Designing a minibinder against an SsgA family cell division regulator

The surface this binder covers is largely hydrophobic: leucines, isoleucines and aromatic rings from several helices and strands, with polar groups scattered among them. It belongs to an SsgA family sporulation and cell division regulator from Streptosporangiaceae. The binder is a helical protein of 70 residues.

Target sequence: MSTVSRRIALWSEGEGDHRPLPALISYVSTDPYCLRLAFLGANGRVTVEWEFARELLVFGLITAVGDGDVRIEPALRDEDLDLGVRIALVPDSIDEAFTLWTSSAPLWRFLRDTYALVSLGAESCLLDVDAAINRLLADPGEVGT

Starting binder: KKLSEKERLQIRAFGQFLEVFGDESKDEDYDEFEELVREIEEDDTEETRKELKELVRKIFRKAIAKWQAQ

The two are predicted to dock like this:
Amino acid sequence: MSTVSRRIALWSEGEGDHRPLPALISYVSTDPYCLRLAFLGANGRVTVEWEFARELLVFGLITAVGDGDVRIEPALRDEDLDLGVRIALVPDSIDEAFTLWTSSAPLWRFLRDTYALVSLGAESCLLDVDAAINRLLADPGEVGT
Amino acid sequence: KKLSEKERLQIRAFGQFLEVFGDESKDEDYDEFEELVREIEEDDTEETRKELKELVRKIFRKAIAKWQAQ
Repeated sequence: MSTVSRRIALWSEGEGDHRPLPALISYVSTDPYCLRLAFLGANGRVTVEWEFARELLVFGLITAVGDGDVRIEPALRDEDLDLGVRIALVPDSIDEAFTLWTSSAPLWRFLRDTYALVSLGAESCLLDVDAAINRLLADPGEVGT
Repeated sequence: KKLSEKERLQIRAFGQFLEVFGDESKDEDYDEFEELVREIEEDDTEETRKELKELVRKIFRKAIAKWQAQ
């Protein structure tokens, strides 16, 4: 069993607090389709953990994608113009998403390391690659029904 | 016609993907991406958008294939 892990910082949207939320994003070779995003408490222990597809992050870094209770899209951080992603997490017990921003460059490096550990077949993608790419540069009037 | 803010963001995000995964200055796909972006900024046509979209698809398929071969 091999693991790739990276400490990252996320920022809650809509709050006036600029303190980052520390998290650990991880990938384990025995569960090759999924990533884990674990939020860390003040003592460094995991307080809550989210699981989602590795490919959701890959495509979410480029265009808006969603898979049930996790949605990911490219986003700038407020007025700083820093490139990152907006991650919306929807807990089972409520209808409102927790929306967070994090820088995208560390996520790309993390993904590169996970694919060096375990690669996947092109035909076994969990996401519809053509649908995700077709959303790139789509005019606002194009409706995906 | 001009690129929307969302479209500029997508182009910037893909550029960052290339910077992280492509570390050779001689990558023909990276040079072609930069050229198409300049062309779209000067003359945003459906033909140029289609060319850029097809290039992005090609690059993703290459990256996936490289990841599968490891």

All structures and binding effects here are computed, not measured. At the start, the binder's first helix lies against target Pro74, Leu83 and Trp108, and its third runs from target Leu137 past Phe59 to Tyr115. Each design mutates the reference, meaning the best binder so far.

Design 1. Is the predicted effect of V56W on affinity enhancing, neutral or detrimental? Result: Neutral. In the third helix, Val56 rests against target Leu136. The larger tryptophan also reaches Leu137, as does binder Arg49, but binder Leu9 loses target Leu83. The gains and the loss may cancel, and the starting binder remains the reference.

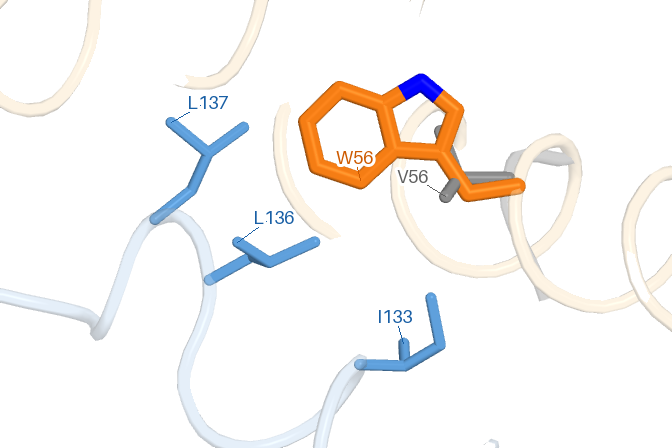
V56W beside target Ile133, Leu136 and Leu137, with the old side chain gray, the new one orange and target residues blue. Here and below, any dashes link polar atoms that lie close in one sampled model; the description keeps to bonds found in a majority of the models.

Design 2. Following A13F, F17W and R49I, how is the binder predicted to compare with the reference? Result: It binds worse, and no reliable pose emerges. In the reference, Ala13 grazes target Leu61, Ile62, Pro74, Leu83 and Trp108, Phe17 leans on Trp108, and Arg49 hydrogen-bonds to the Leu137 backbone. Bigger rings may crowd the first helix, and isoleucine cannot form that bond, but no single mutation can be blamed.

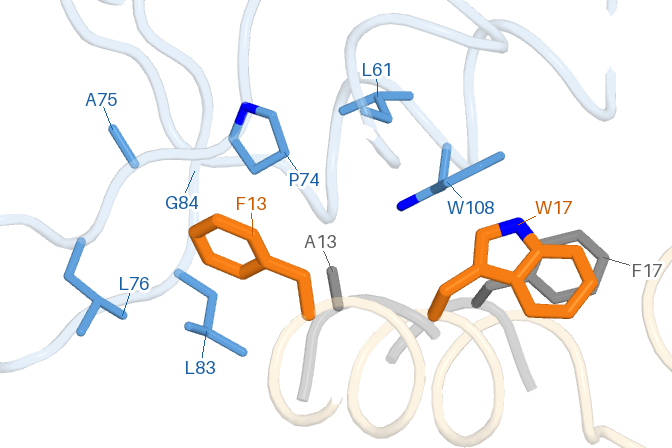
A13F and F17W with target Leu61, Pro74, Leu83 and Trp108.

Design 3. Would I11L be a gain or a loss for predicted binding? Result: Neither one. These similarly sized hydrophobic residues both meet target Leu137 from the first helix. Binder Arg49 also settles against Leu137, while binder Arg61 loses its salt bridge to target Asp130. Ile11 stays.

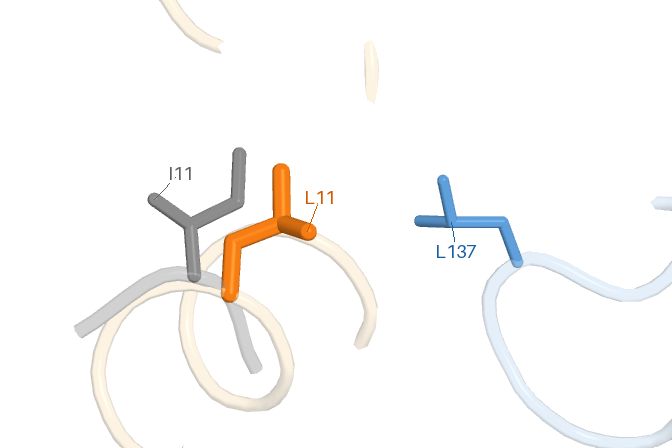
I11L next to target Leu137.

Design 4. Are K1Y, I64L and Q68V together expected to be enhancing, neutral or detrimental? Result: Detrimental, with no dependable pose. Lys1 has no lasting target contact, and Ile64 only brushes target Leu120. Gln68, late in the third helix, hydrogen-bonds to the backbone of target Leu120 and Gly121. Valine cannot do that, which is one possible cause.

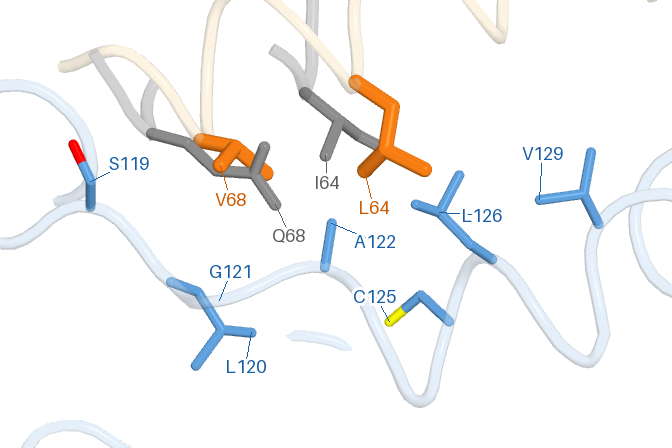
Q68V and I64L near target Ser119, Leu120, Gly121 and Ala122.

Design 5. After Q70V, how does modelled binding compare with the reference? Result: It is comparable. The binder's last residue only skims target Ser119 as either glutamine or valine, so its chemistry probably matters little. The reference is unchanged.

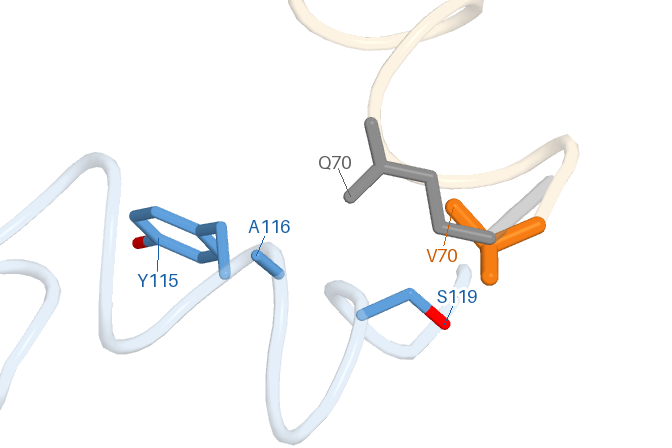
Q70V near target Tyr115, Ala116 and Ser119.

Design 6. Would R61N be a predicted gain or loss? Result: Neither one. Short, uncharged asparagine gives up the third helix's salt bridge to target Asp130. Binder Arg12 and Arg57 also lose hydrogen bonds, and Leu9 slips off target Leu83. These losses do not explain the tie, though the salt bridge seems dispensable. Arg61 stays.

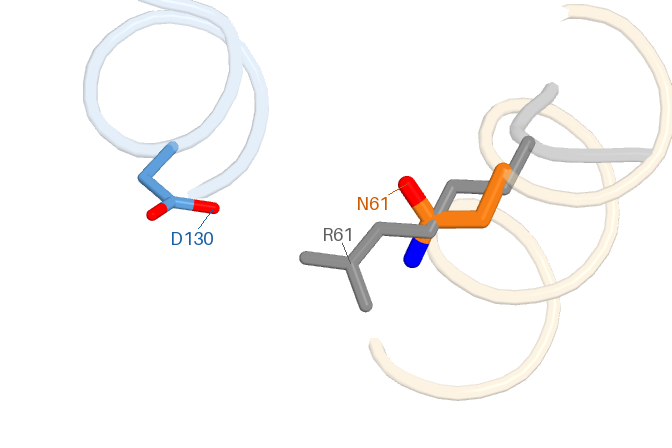
R61N opposite target Asp130.

Design 7. Is the computed effect of R12L, F17I and Q68M enhancing, neutral or detrimental? Result: Detrimental, and the binder cannot be placed with confidence. The mutations remove the groups that let Arg12 and Gln68 bond to the target backbone, at Leu81 and at Leu120 and Gly121 respectively. The Phe17 ring against target Trp108 goes too. Their separate effects are unknown.

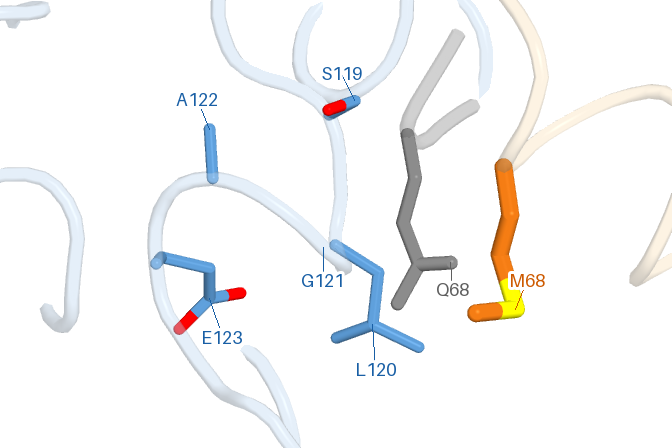
Q68M beside target residues Ser119 to Glu123.

Design 8. Following A69L, how is the binder predicted to fare against the reference? Result: It binds comparably, although its pose is uncertain. Ala69, at the end of the third helix, has no persistent target contact, and nothing shows that leucine finds one. The mutation is not kept.

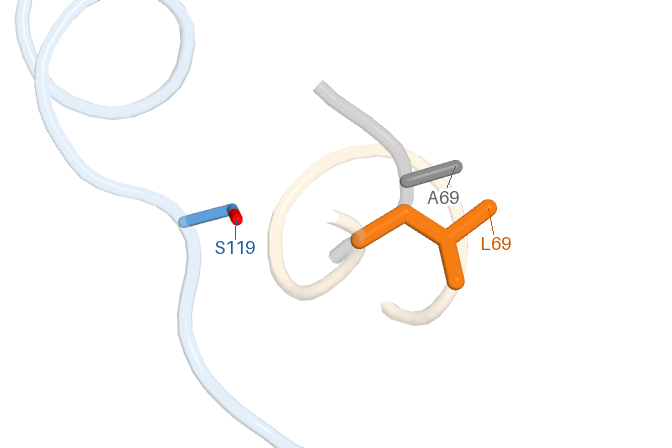
A69L near target Ser119, with the variant overlaid on the earlier design's pose.

Design 9. Would E7L, A13K and F60A be a gain or a loss for modelled binding? Result: A loss, with no trustworthy pose. In the reference, Glu7 touches target Leu137 and Phe60 nestles against target Phe59 and Ile62. Removing that ring could cost packing, and lysine at 13 would bring a long, charged side chain into tight, oily surroundings. Neither idea is tested alone.

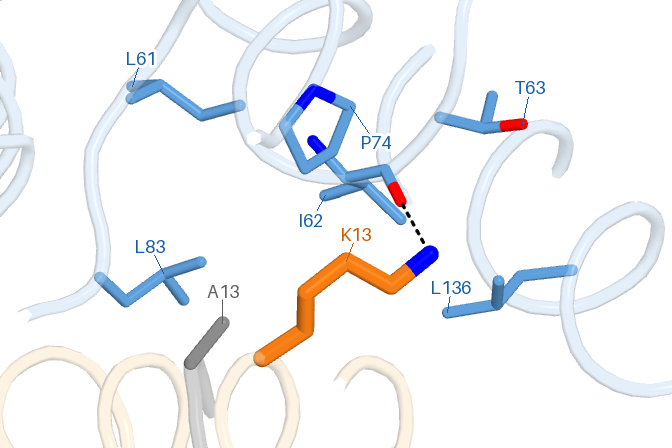
A13K among target Leu61, Ile62, Pro74 and Leu83.

Design 10. Is the predicted effect of K53I enhancing, neutral or detrimental? Result: Strongly enhancing. Lys53, in the third helix, hydrogen-bonds to the backbone of target Leu136. Isoleucine instead packs against target Phe59, and the binder shifts. Its Glu7 and Gln10 let go of the Leu136 and Leu137 patch, its Phe17 and Phe33 reach target Ile62, and its Gln16 bonds to target Trp108. A hydrophobic residue here seems to favor a better fit around Phe59 and Ile62. This becomes the reference.

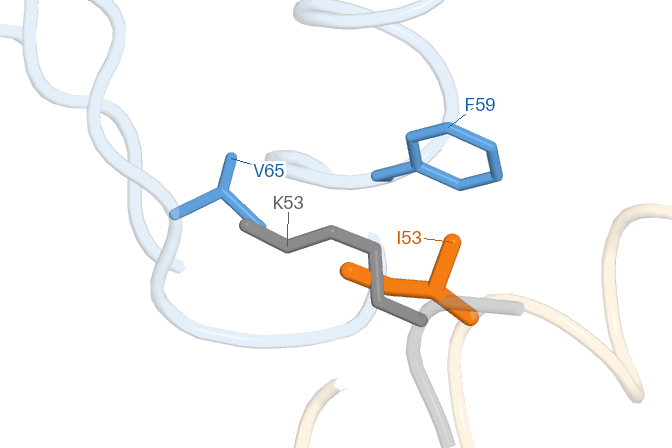
K53I with target Phe59 and Val65, the old binder overlaid on the new pose.

Design 11. Following R57K, how does predicted binding compare with the reference? Result: It is far worse. Arg57, a helical turn beyond Ile53, now lies against target Phe59 and forms a salt bridge with Glu55. Lysine keeps the charge but contacts target Ile133 and Asn134 instead, while binder Phe14 loses target Ile62. Arginine's flat guanidinium group may suit the aromatic surface better.

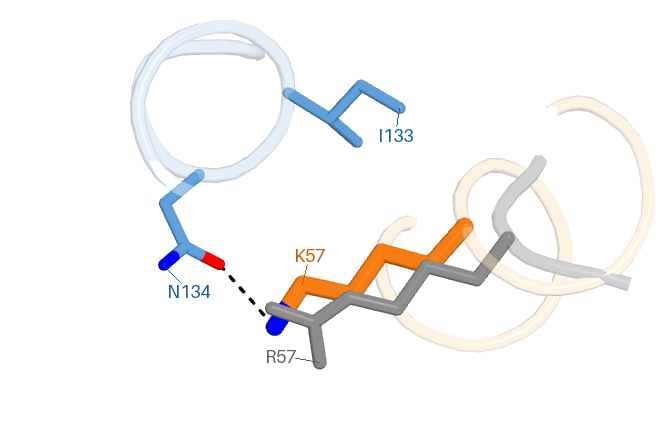
R57K with target Ile133 and Asn134, the old binder overlaid on the new pose.

Design 12. Would K2P, Q16E and V56L be an expected gain or loss? Result: A gain. Position 2 stays clear of the target. Glu16 keeps glutamine's contact with target Leu83 and hydrogen bond to Ser104, but loses Trp108. Leu56, like valine, meets target Phe59 and Ile62, perhaps more snugly. Binder Trp67 adds target Ala116, and Gln68 bonds to the Tyr115 backbone. The credit cannot be divided, and all three mutations enter the reference.

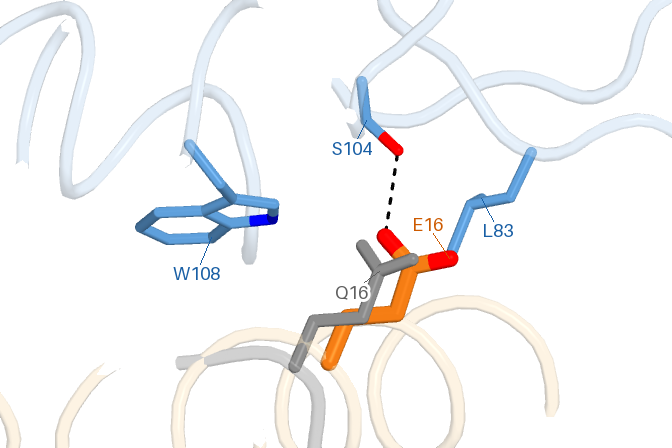
Q16E with target Leu83, Ser104 and Trp108.

Design 13. Is L9I predicted to be enhancing, neutral or detrimental? Result: Enhancing. From the first helix, Leu9 touches target strand residues Pro74, Ala75, Leu76 and Leu83, whereas isoleucine keeps only Pro74 and Leu76. Its branching may fit this hydrophobic surface better, but the contacts do not account for the gain. This is the new reference.

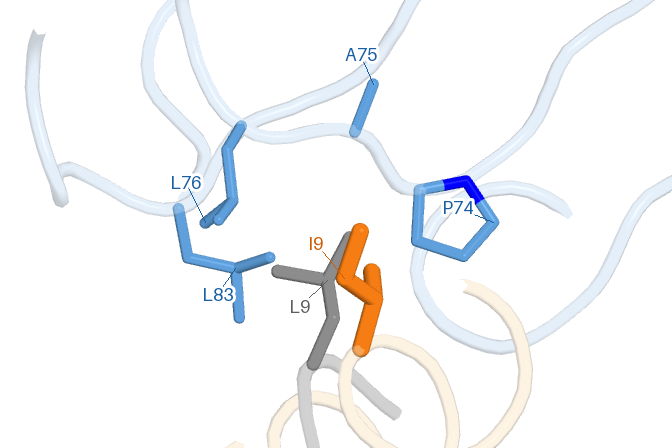
L9I against target Pro74, Ala75, Leu76 and Leu83.

Design 14. After W67F, how is the binder expected to compare with the reference? Result: It binds far worse. Near the end of the third helix, Trp67 spans target Arg112, Tyr115 and Ala116, while phenylalanine reaches only Arg112. Farther away, binder Gln10 loses packing with target Thr63, and Arg49 loses its bond to the target Ala64 backbone. The broader ring probably helps hold the whole binder in place.

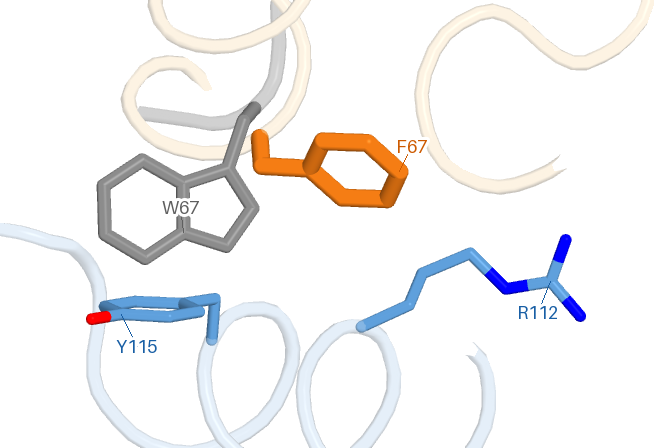
W67F with target Arg112 and Tyr115, the old binder overlaid on the new pose.

Design 15. Would R12L be a gain or a loss for computed binding? Result: Neither one. Leucine drops the first helix's hydrogen bond to the target Leu81 backbone and makes only glancing contact with Leu83. Arginine's contacts here appear to contribute little, though Arg12 stays.

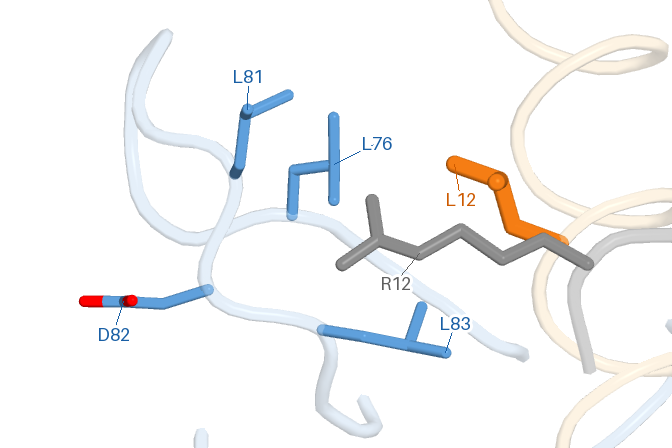
R12L near target Leu76, Leu81, Asp82 and Leu83.

Design 16. Is the modelled effect of R8K, R57K and W67F enhancing, neutral or detrimental? Result: Strongly detrimental. Position 8 has no stable target contact either way. Lys57 leaves target Phe59 for Asp130 and Ile133, and Phe67 again keeps only Arg112. The binder moves, bringing its Gln10 back to target Leu136 and pulling its Phe17 and Phe33 off target Ile62. R57K and W67F each hurt alone, so they are the likely causes.

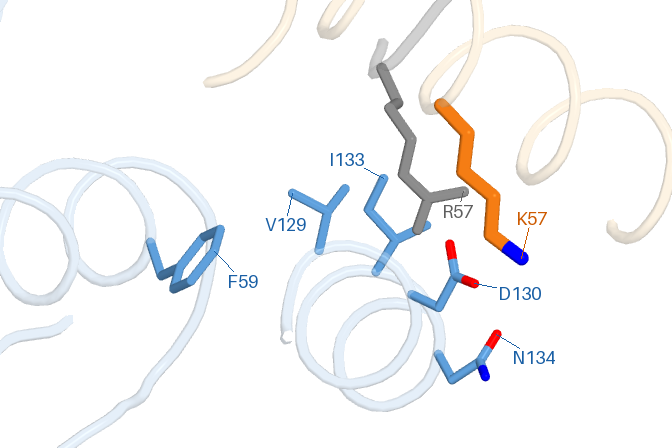
R57K with target Phe59, Asp130 and Ile133.

Design 17. Following A13V, how does the binder's predicted affinity compare with the reference? Result: It is far weaker. Ala13 sits against target Ile62, and valine adds Pro74 and Leu83. Yet the pose moves, and binder Gln10 and Arg49 lose their hydrogen bonds to target Thr63 and Ala64. Even modest extra bulk seems to wedge the first helix out of place, which also fits the losses in designs containing Phe13 or Lys13.

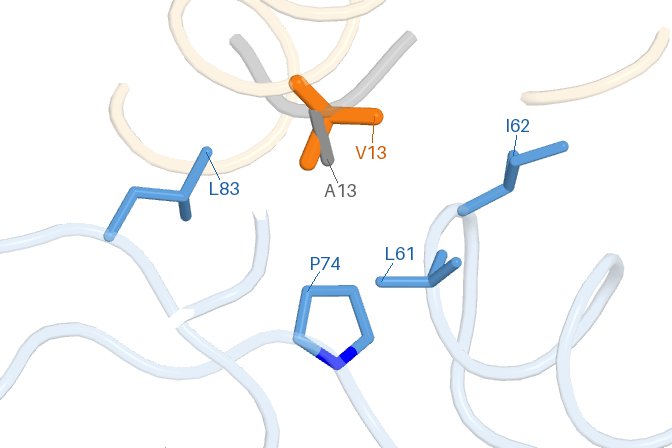
A13V among target Leu61, Ile62, Pro74 and Leu83.

The best binder overall is design 13, carrying K2P, L9I, Q16E, K53I and V56L. It is predicted to bind far better than the starting binder, with a confidently modelled interface.

Final binder: KPLSEKERIQIRAFGEFLEVFGDESKDEDYDEFEELVREIEEDDTEETRKELIELLRKIFRKAIAKWQAQ

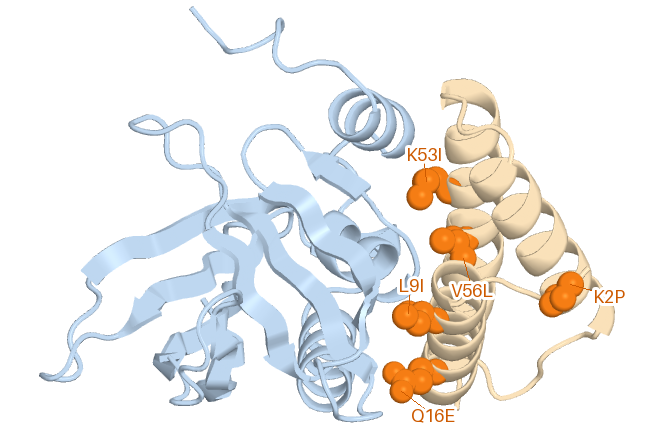
The final complex, with the target pale blue, the binder pale orange and side chains that differ from the start as orange spheres.

What does this target want from a binder? The predictions favor hydrophobic cover over target Phe59 and Ile62, supplied by binder Ile53, Leu56, Phe14, Phe17 and Phe33. They favor isoleucine over lysine at binder position 53, isoleucine over leucine at 9, arginine at 57 against target Phe59, a small alanine at 13, and tryptophan at 67 across target Arg112, Tyr115 and Ala116.

In the final model, binder Phe17, Val20 and Phe21 also cover target Trp108, which Glu16 contacts again, and binder Phe60 and Ile64 meet target Tyr115. Hydrogen bonds from binder Gln10, Glu16, Arg49 and Gln68 complete the interface, though none is tested in isolation. Binder positions 11, 12, 61 and 70 tolerate the single mutations tried. The predictions argue against added bulk at 13, a smaller ring at 67 and lysine at 53 or 57, even where a swap looks conservative or adds contacts.